Side-chain swaps in a minibinder against a bacterial peptidyl-prolyl isomerase

The target was a bacterial peptidyl-prolyl cis-trans isomerase.

Target sequence: MITLFTRLLVSTGLLFLGASLATAADNPKVELKTDHGTVIIELYPKQAPITVQNFLEYVDSNFYDGTIFHRVVPGFVVQGGGMTFDFTEKPTRDPINNESDNGLRNEYKTVAMARHSNPNSATSQFYINLKGNPGLNATEKRPGYTVFGKVIDGMEVIEKIAQEPRGMFKAHPEAPNYAVRILSAKRYDPSSSATSSSTSPLVNSRIKDALVKPQ

Starting minibinder sequence: GMITEEEFEDLIDEAIDIVADNPGESPEDSLPLALFFYADEVGDGPKSEEDRRQKRRHRFLIELRILQALRRLGRLTPESRRRLEELEREAQ

Predicted structure:
């Protein structure tokens, strides 16, 4: 009798530990539907909190809908999220501070922020690494490009985009000859019981505070 | 203009330093990296005709200067050596 109750209490304790682990938040995920198929990206808010909040703000506002992958470099990167099919730049939110010193490296399948030469100039554009790109990582001498996520499904879609013929547009020699669009970008919930990701007012408030404060 | 000639020279010098700091990278990796930094500096959007001429000249000079740096570092392949010879003829 005592041995059976002890086994039950231990099992109950493991169940409570399991339930505690089950209530731990998984990293946010985003589904990109493209002309070549669907890509699922896992985001890393612990390592890149400002960058992830910024990216989700663009996702939640449907900003990426109708943007293209305008810069494709086989064996290097696939870049998009800032231009429509006619190479018109969409108006963006204010730029964000660089988080490239977060311990994440520009490795195969990782997702990082494109920017101008100012390290604190990233807005909406992002790229996916087609290989390890150590030259894009932060060093003691210079900031890098902030890695904030990784492709967890649909990397073959990114590889297909990387193979698109280019060179038709002399002003945009790395743009695919036929536009490859992001048809939609939205929060991905793999669970049938999960709550919609559309309610993130706290995230929006914190992004705004972080982005506009002077250094 | 998109950038000044001084800014362009500083960009090439920085790109060459990064290429030198990553000796395991091939010529095929070094040029995309340098062009990536150039695109960051000048942007991807539509350009005036004058800006497009400057961009073509700068991209030519980036390829030339990166391959010349790789020659000095002893890291050219047979293919990149042939390409460098073509570029040096065009630059004459």
């Amino acid at each position: 009798m005592i041995t059976l109750f002890t086994r039950l209490l231990v099992s109950t304790g493991l169940l409570f530990l399991g339930a505690s682990l089950a209530t731990a938040a998984d990293n946010p995920k985003v589904e990109l539907k493209t002309d070549h198929g669907t890509v699922i990206i896992e985001l890393y808010p612990k390592q890149a909190p400002i960058t992830v909040q910024n990216f989700l703000e663009y996702v939640d506002s449907n900003f990426y809908d109708g943007t293209i992958f305008h810069r494709v470099v086989p064996g290097f990167v696939v870049q998009g999220g800032g231009m429509t099919f006619d190479f018109t730049e969409k108006p963006t939110r204010d730029p964000i501070n660089n988080e490239s010193d977060n311990g994440l490296r520009n490795e195969y399948k990782t997702v990082a922020m494109a920017r101008h030469s100012n390290p604190n100039s990233a807005t909406s554009q992002f790229y996916i690494n087609l290989k390890g790109n150590p030259g894009l990582n932060a060093t003691e001498k210079r900031p890098g490009y902030t890695v904030f996520g990784k492709v967890i499904d649909g990397m073959e879609v990114i590889e297909k985009i990387a193979q698109e013929p280019r060179g038709m547009f002399k002003a945009h020699p790395e743009a695919p000859n036929y536009a490859v669009r992001i048809l939609s970008a939205k929060r991905y919930d793999p669970s049938s019981s999960a709550t919609s990701s559309s309610t993130s007012p706290l995230v929006n408030s914190r992004i705004k505070d972080a982005l506009v404060k002077p250094q | 203009g998109m950038i000044t000639e001084e800014e362009f020279e500083d960009l090439i010098d920085e790109a060459i330093d990064i290429v030198a700091d990553n000796p395991g990278e091939s010529p095929e990796d070094s040029l995309p990296l340098a062009l990536f930094f150039y695109a960051d500096e000048v942007g991807d959007g539509p350009k005036s005709e004058e800006d497009r001429r400057q961009k073509r000249r700068h991209r030519f000079l980036i390829e030339l200067r990166i391959l010349q740096a790789l020659r000095r570092l002893g890291r050219l392949t047979p293919e990149s050596r042939r390409r460098l010879e073509e570029l040096e003829r065009e630059a004459q």

Nothing here was measured in an experiment; all structures and binding effects are computational predictions.

The first variant, I18N/L35E, was predicted to bind far more weakly than the starting binder. I18, in the binder's first helix, had rested against target G135 and R142, while L35, in the second helix, had only grazed target R71. The variant could not be placed reliably on the target, so its contacts were unknown. Making both hydrophobic residues polar may have disturbed the interface or the binder's own fold.

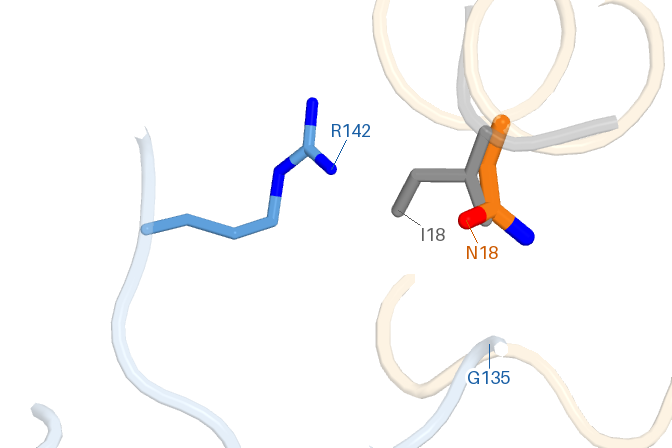
I18N near target G135 and R142, with the variant overlaid on the earlier pose, the old side chain in gray, the new one in orange and target residues in blue. Dashes in these pictures mark polar contacts in a single prediction; the text follows the consensus of the predictions, so the two can differ.

E25S/L33G was predicted to diminish binding relative to the start. Serine gave up the binder loop's contact with target P134. L33 had lain against target F76, G135 and L136, whereas glycine merely brushed F76. Glycine also tends to destabilize helices, and a new salt bridge from binder D21 to target K141 apparently could not offset these costs.

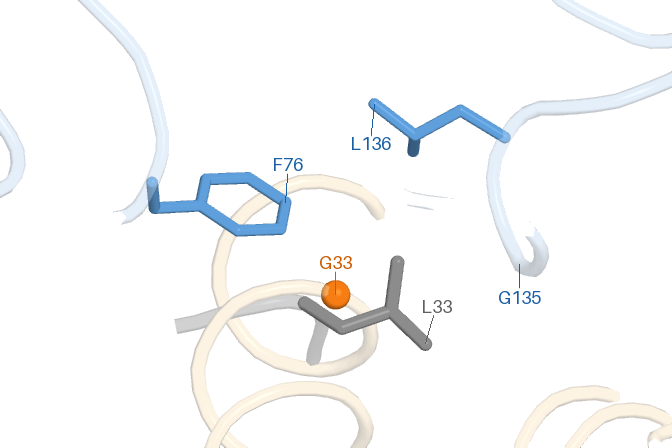
L33G beside target F76, G135 and L136.

With L33H/F37M, predicted binding was weaker, and the starting design remained the current lead. Histidine kept the target neighbors of L33, but methionine traded the packing of F37 against target L136 and Y145 for a glancing touch on Y145. Binder D40 gained a salt bridge to target R71, while binder E14 lost its bridge to R142. A polar ring may be a poor match for the largely nonpolar patch facing position 33.

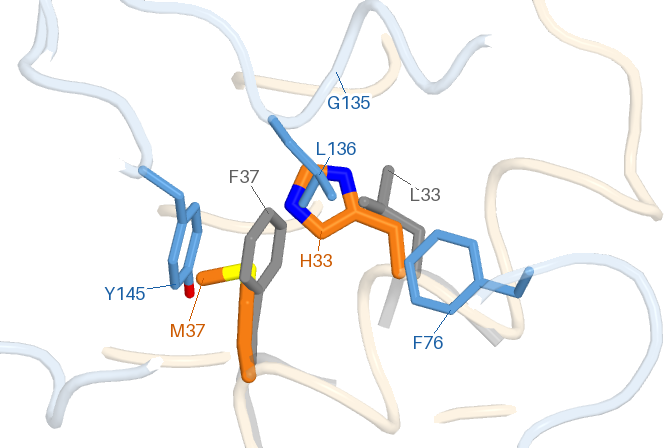
L33H and F37M with target F76, G135, L136 and Y145.

P32N/G45I was predicted to boost binding greatly, and it became the current lead. G45, in the loop after the binder's second helix, had scarcely reached target M83 and H172; isoleucine settled against both and against F87. N32 kept proline's contact with target F76 but lost V73. The added hydrophobic packing is a plausible cause, though removing a proline from a helix may also have helped, and neither swap was tried alone.

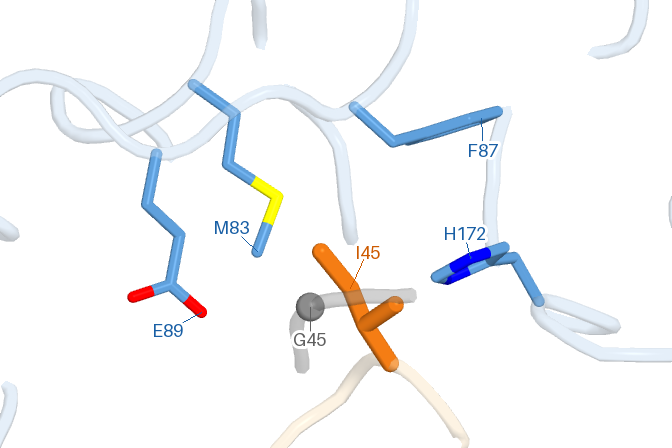
G45I among target M83, F87, E89 and H172.

Made on this new lead, E28D/D29L was predicted to bind much more weakly. Binder E28 had only skimmed target P74, and the shorter aspartate found no lasting partner. D29 had formed a salt bridge with target K131, which leucine exchanged for packing against F76. The result suggests that the charge pair was worth more than the nonpolar contact, although E28D may have shared the blame.

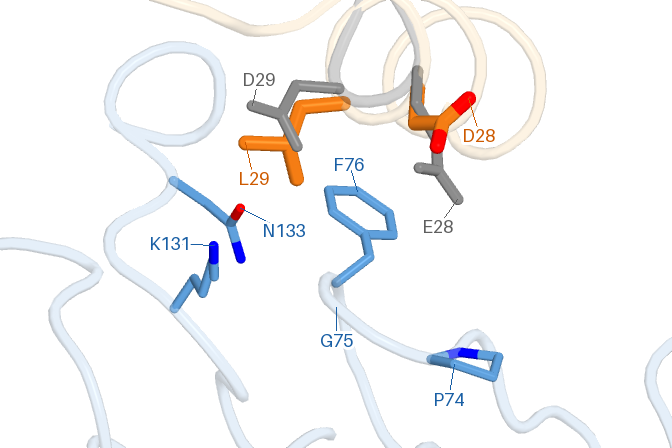
D29L and E28D near target P74, G75, F76, K131 and N133.

Predicted binding diminished with N32Q/D40F. Glutamine reached target V73 as well as F76, and phenylalanine lay against target Q79, A114, R115 and Y145. The backbone hydrogen bond from position 40 to target H116 survived, but the aspartate's hydrogen bond to Y145 did not. Broader packing may have been a poor substitute for a small hydrogen-bonding group at this fairly polar site.

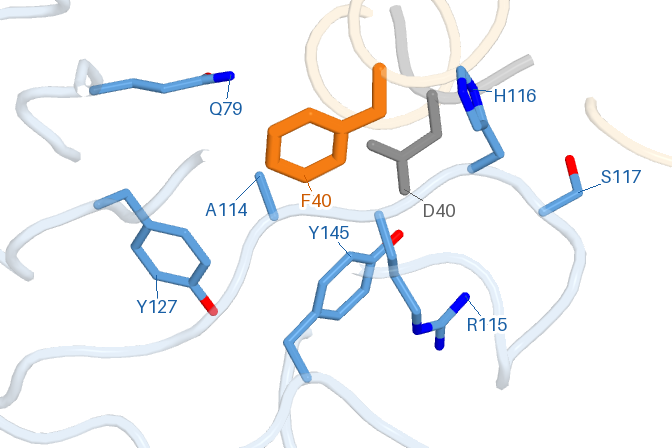
D40F with target Q79, A114, R115, H116, S117, Y127 and Y145.

The N22V/D40Y variant was predicted to bind far more weakly than the current lead. In the lead, binder N22 leaned on target P134, and D40 hydrogen-bonded to target H116 and Y145. No dependable binding geometry emerged for the variant, so new contacts could not explain the result. It was at least consistent with an aromatic ring being unwelcome at position 40.

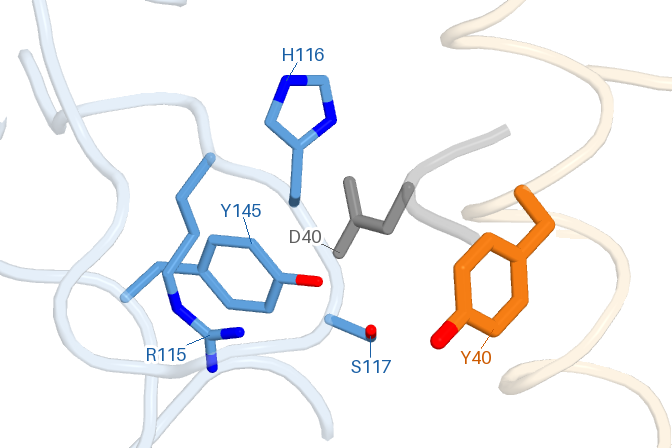
D40Y, with the variant overlaid on the earlier pose, near target R115, H116, S117 and Y145.

I18W/E28L diminished binding in the predictions. Tryptophan retained isoleucine's contact with target G135 but not with R142, and L28 made no stable contact. Nearby, binder D21 and E25 lost their salt bridges to target R142 and K131, and binder N22 came away from P134. The bulky indole may have unsettled this whole edge of the interface.

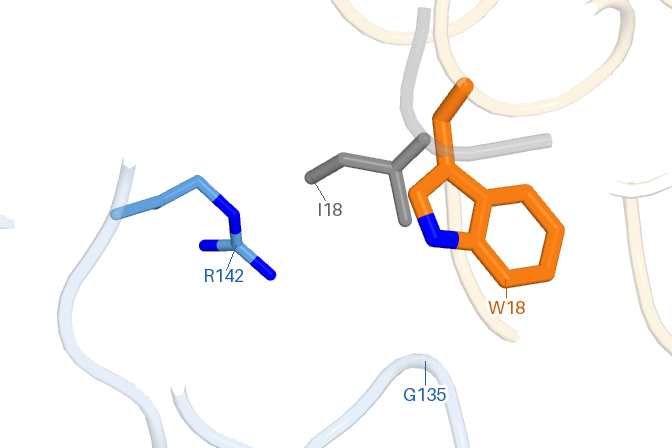
I18W beside target G135 and R142.

Weaker binding was also predicted for N22D/E28F. Binder D22 replaced packing against target P134 with a hydrogen bond to the backbone of G135, while F28 did not engage the target. The salt bridges from binder D21 and E25 disappeared again, along with the contact between I18 and target G135. The new hydrogen bond probably did not repay those losses.

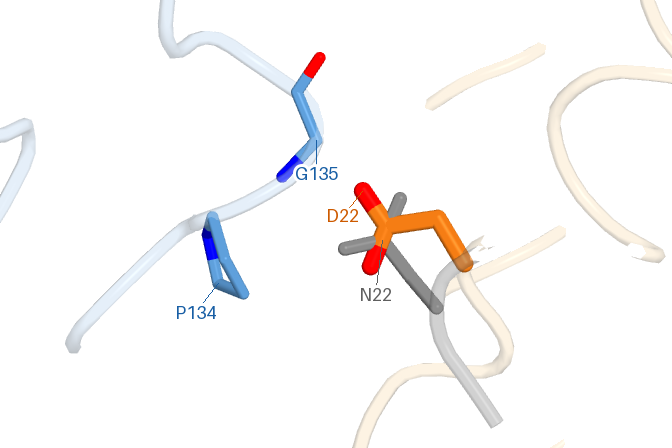
N22D next to target P134 and G135.

N32S/D44Y was predicted to bind more weakly. Serine stayed against target F76. Binder loop residue D44 had hydrogen-bonded to target H70; tyrosine bonded to R71 and Q79 instead and packed broadly against H70, R71, M83 and H172. Binder I45 lost its contact with M83, perhaps displaced by its larger neighbor, but the contacts gave no clear reason for the decline.

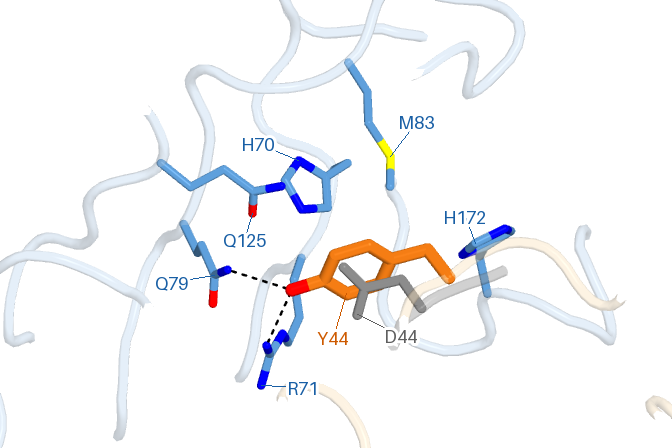
D44Y among target H70, R71, Q79, M83, Q125 and H172.

For D29L/D44E, the prediction was diminished binding. Leucine again gave up the salt bridge to target K131 in favor of F76. Glutamate kept the hydrogen bond to target H70 and added one to Q79, but lost the M83 contact and the backbone hydrogen bond to H172. Either swap could have been responsible, since even one that preserved charge rearranged the loop's contacts.

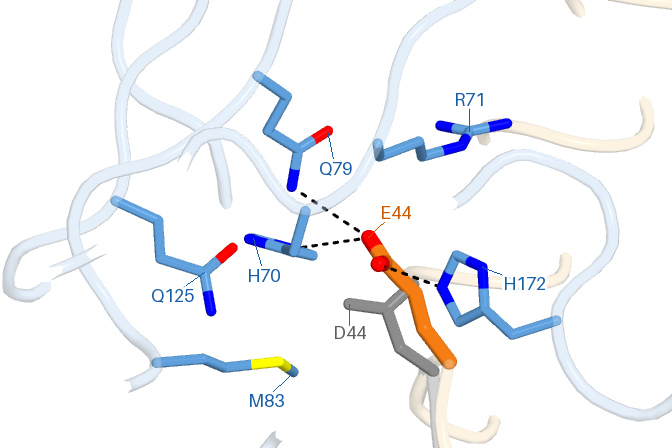
D44E with target H70, R71, Q79, M83, Q125 and H172.

N32D/F37M was predicted to bind more tightly and became the current lead, with I45 retained. D32 contacted target V73 as well as F76, and R59, in the binder's third helix, gained packing against target P173 and a salt bridge to E174. M37 only brushed target Y145, where phenylalanine had packed against both L136 and Y145. The local contacts therefore offered little explanation, and the gain may have come partly through R59. F37M had also appeared in a variant with weaker predicted binding, so its own contribution remained unresolved.

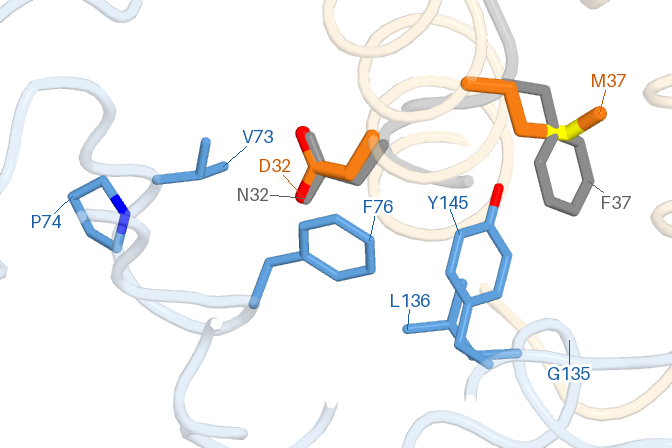
N32D and F37M near target V73, P74, F76, G135, L136 and Y145.

Against the updated lead, F36Y/G43N was predicted to diminish binding. Binder F36 had nestled among target R71, F76, V77, Y127, L136 and Y145. Tyrosine picked up Q79 but lost Y127, L136 and Y145, suggesting that its hydroxyl fitted this largely hydrophobic pocket poorly. N43 added a hydrogen bond to target E89, while neighboring binder D44 lost its bond to H70.

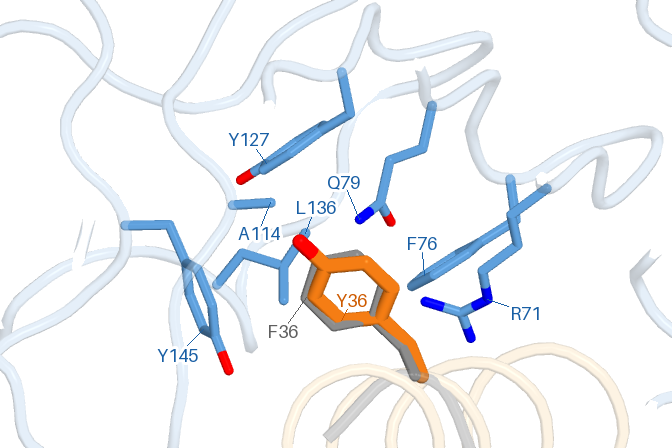
F36Y among target R71, F76, Q79, A114, Y127, L136 and Y145.

Predicted binding fell sharply with L33K/D44H. Lysine still lay against target G135 and L136, though it brought a charge to a nonpolar patch. Histidine abandoned the network held by D44, a salt bridge to target R71 and hydrogen bonds to H70 and H172, and met E89 instead. Binder E25 and D29 also lost contacts with target K131. Losing the acid beside R71 was probably costly, but its share could not be separated from that of L33K.

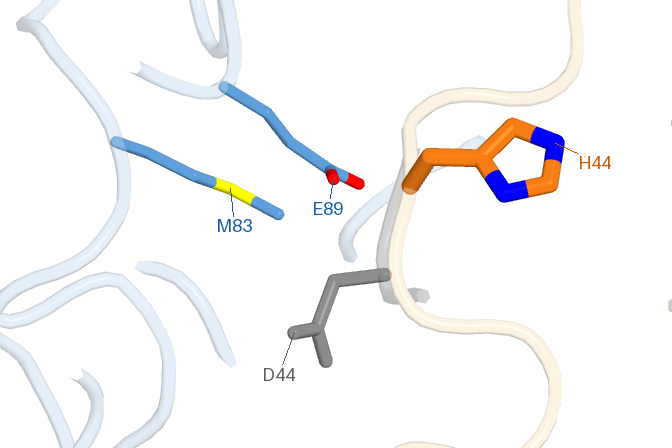
D44H near target M83 and E89, with the earlier binder overlaid on the new pose.

A39K/R59M was predicted to bind more weakly. Lysine kept alanine's contact with target R71 and took over the salt bridge to E174, while methionine lost the hold that R59 had on P173 and E174. Binder D40 also lost its hydrogen bond to target Q79, and D44 its bonds to H70 and H172. Reaching E174 from position 39 may have disrupted the polar network next door.

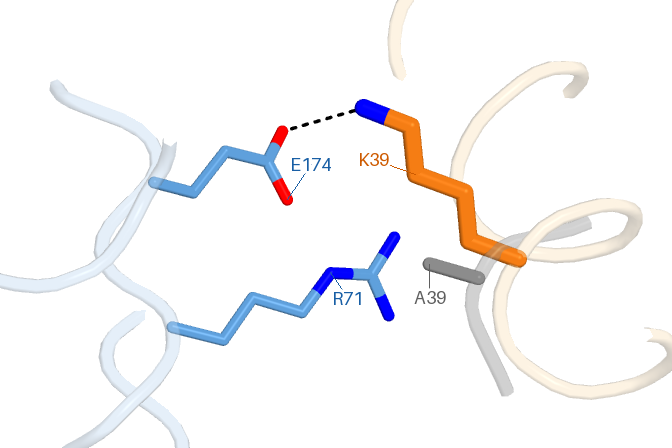
A39K beside target R71 and E174.

The swaps D32M/G43S were predicted to diminish binding. Methionine touched target V73 and F76 just as aspartate had, and serine added a hydrogen bond to target E89, so the contacts did not account for the outcome. One possibility is that the binder's loop benefits from glycine's backbone freedom at position 43, which would fit the G43N variant too.

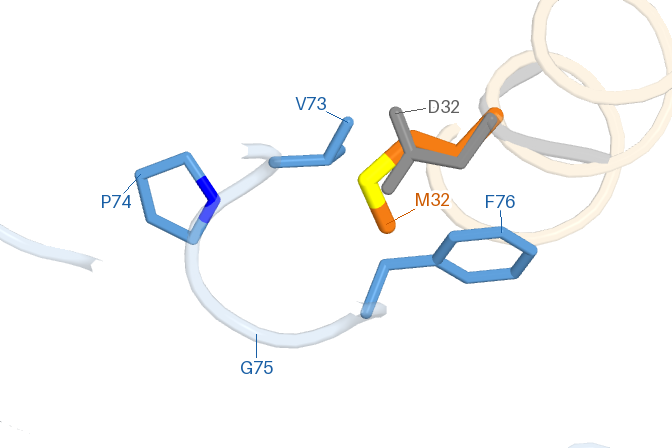
D32M near target V73, P74, G75 and F76.

D29Y/F36W bound more weakly than the current lead in the predictions. Tryptophan kept the pocket contacts of F36 and added a hydrogen bond to target Q79. Tyrosine gave up the salt bridge to target K131, meeting F76 and hydrogen-bonding to N133, while binder D21, E25 and D32 lost contacts with target K141, P134 and F76, respectively. The missing D29 charge is a plausible cause, leaving tryptophan's own effect uncertain.

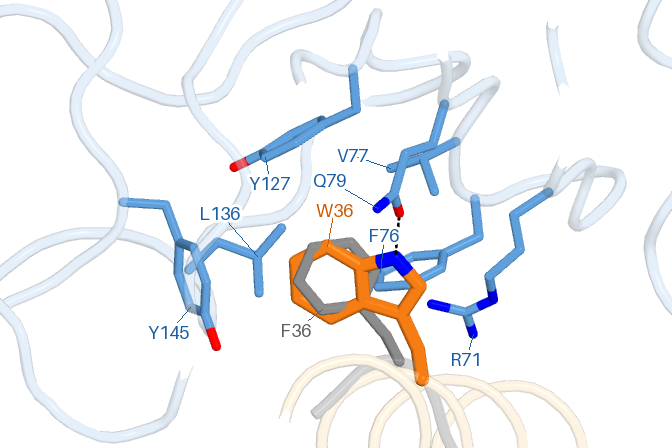
F36W among target R71, F76, V77, Q79, Y127, L136 and Y145.

The best design overall carried P32D/F37M/G45I relative to the start. It was predicted to bind far more tightly than the starting binder, and its interface was modelled with confidence.

Final sequence: GMITEEEFEDLIDEAIDIVADNPGESPEDSLDLALFMYADEVGDIPKSEEDRRQKRRHRFLIELRILQALRRLGRLTPESRRRLEELEREAQ

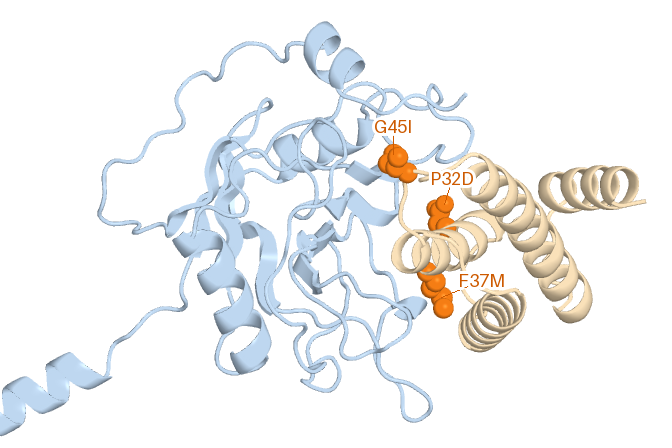
The whole final complex, with the target in pale blue, the binder in pale orange and side chains that differ from the start as orange spheres.

Because the swaps came in pairs, preferences at single positions are inferences. The predictions favor a binder whose second helix places F36 in the pocket lined by target F76, V77, Y127, L136 and Y145, with nonpolar L33 against target G135 and L136. They also favor aliphatic support on either side, from binder I18 near target G135 and R142 and from I45 against target F87. Binder D32 and M37 were favored as a pair.

Around that core, the predictions favor short acidic side chains: binder D29 for target K131, D40 for Q79 and H116, and D44 for H70, R71 and H172. At the edges, binder D21 and E25 meet basic target residues, and R59 pairs with target E174. The predictions argue against aromatic rings at binder positions 40 and 44, glycine or polar residues at 33, tyrosine at 36, and replacing D29 or G43. Above all, they favor adding packing while keeping the existing salt bridges and hydrogen bonds, since extra contacts alone often came with weaker predicted binding.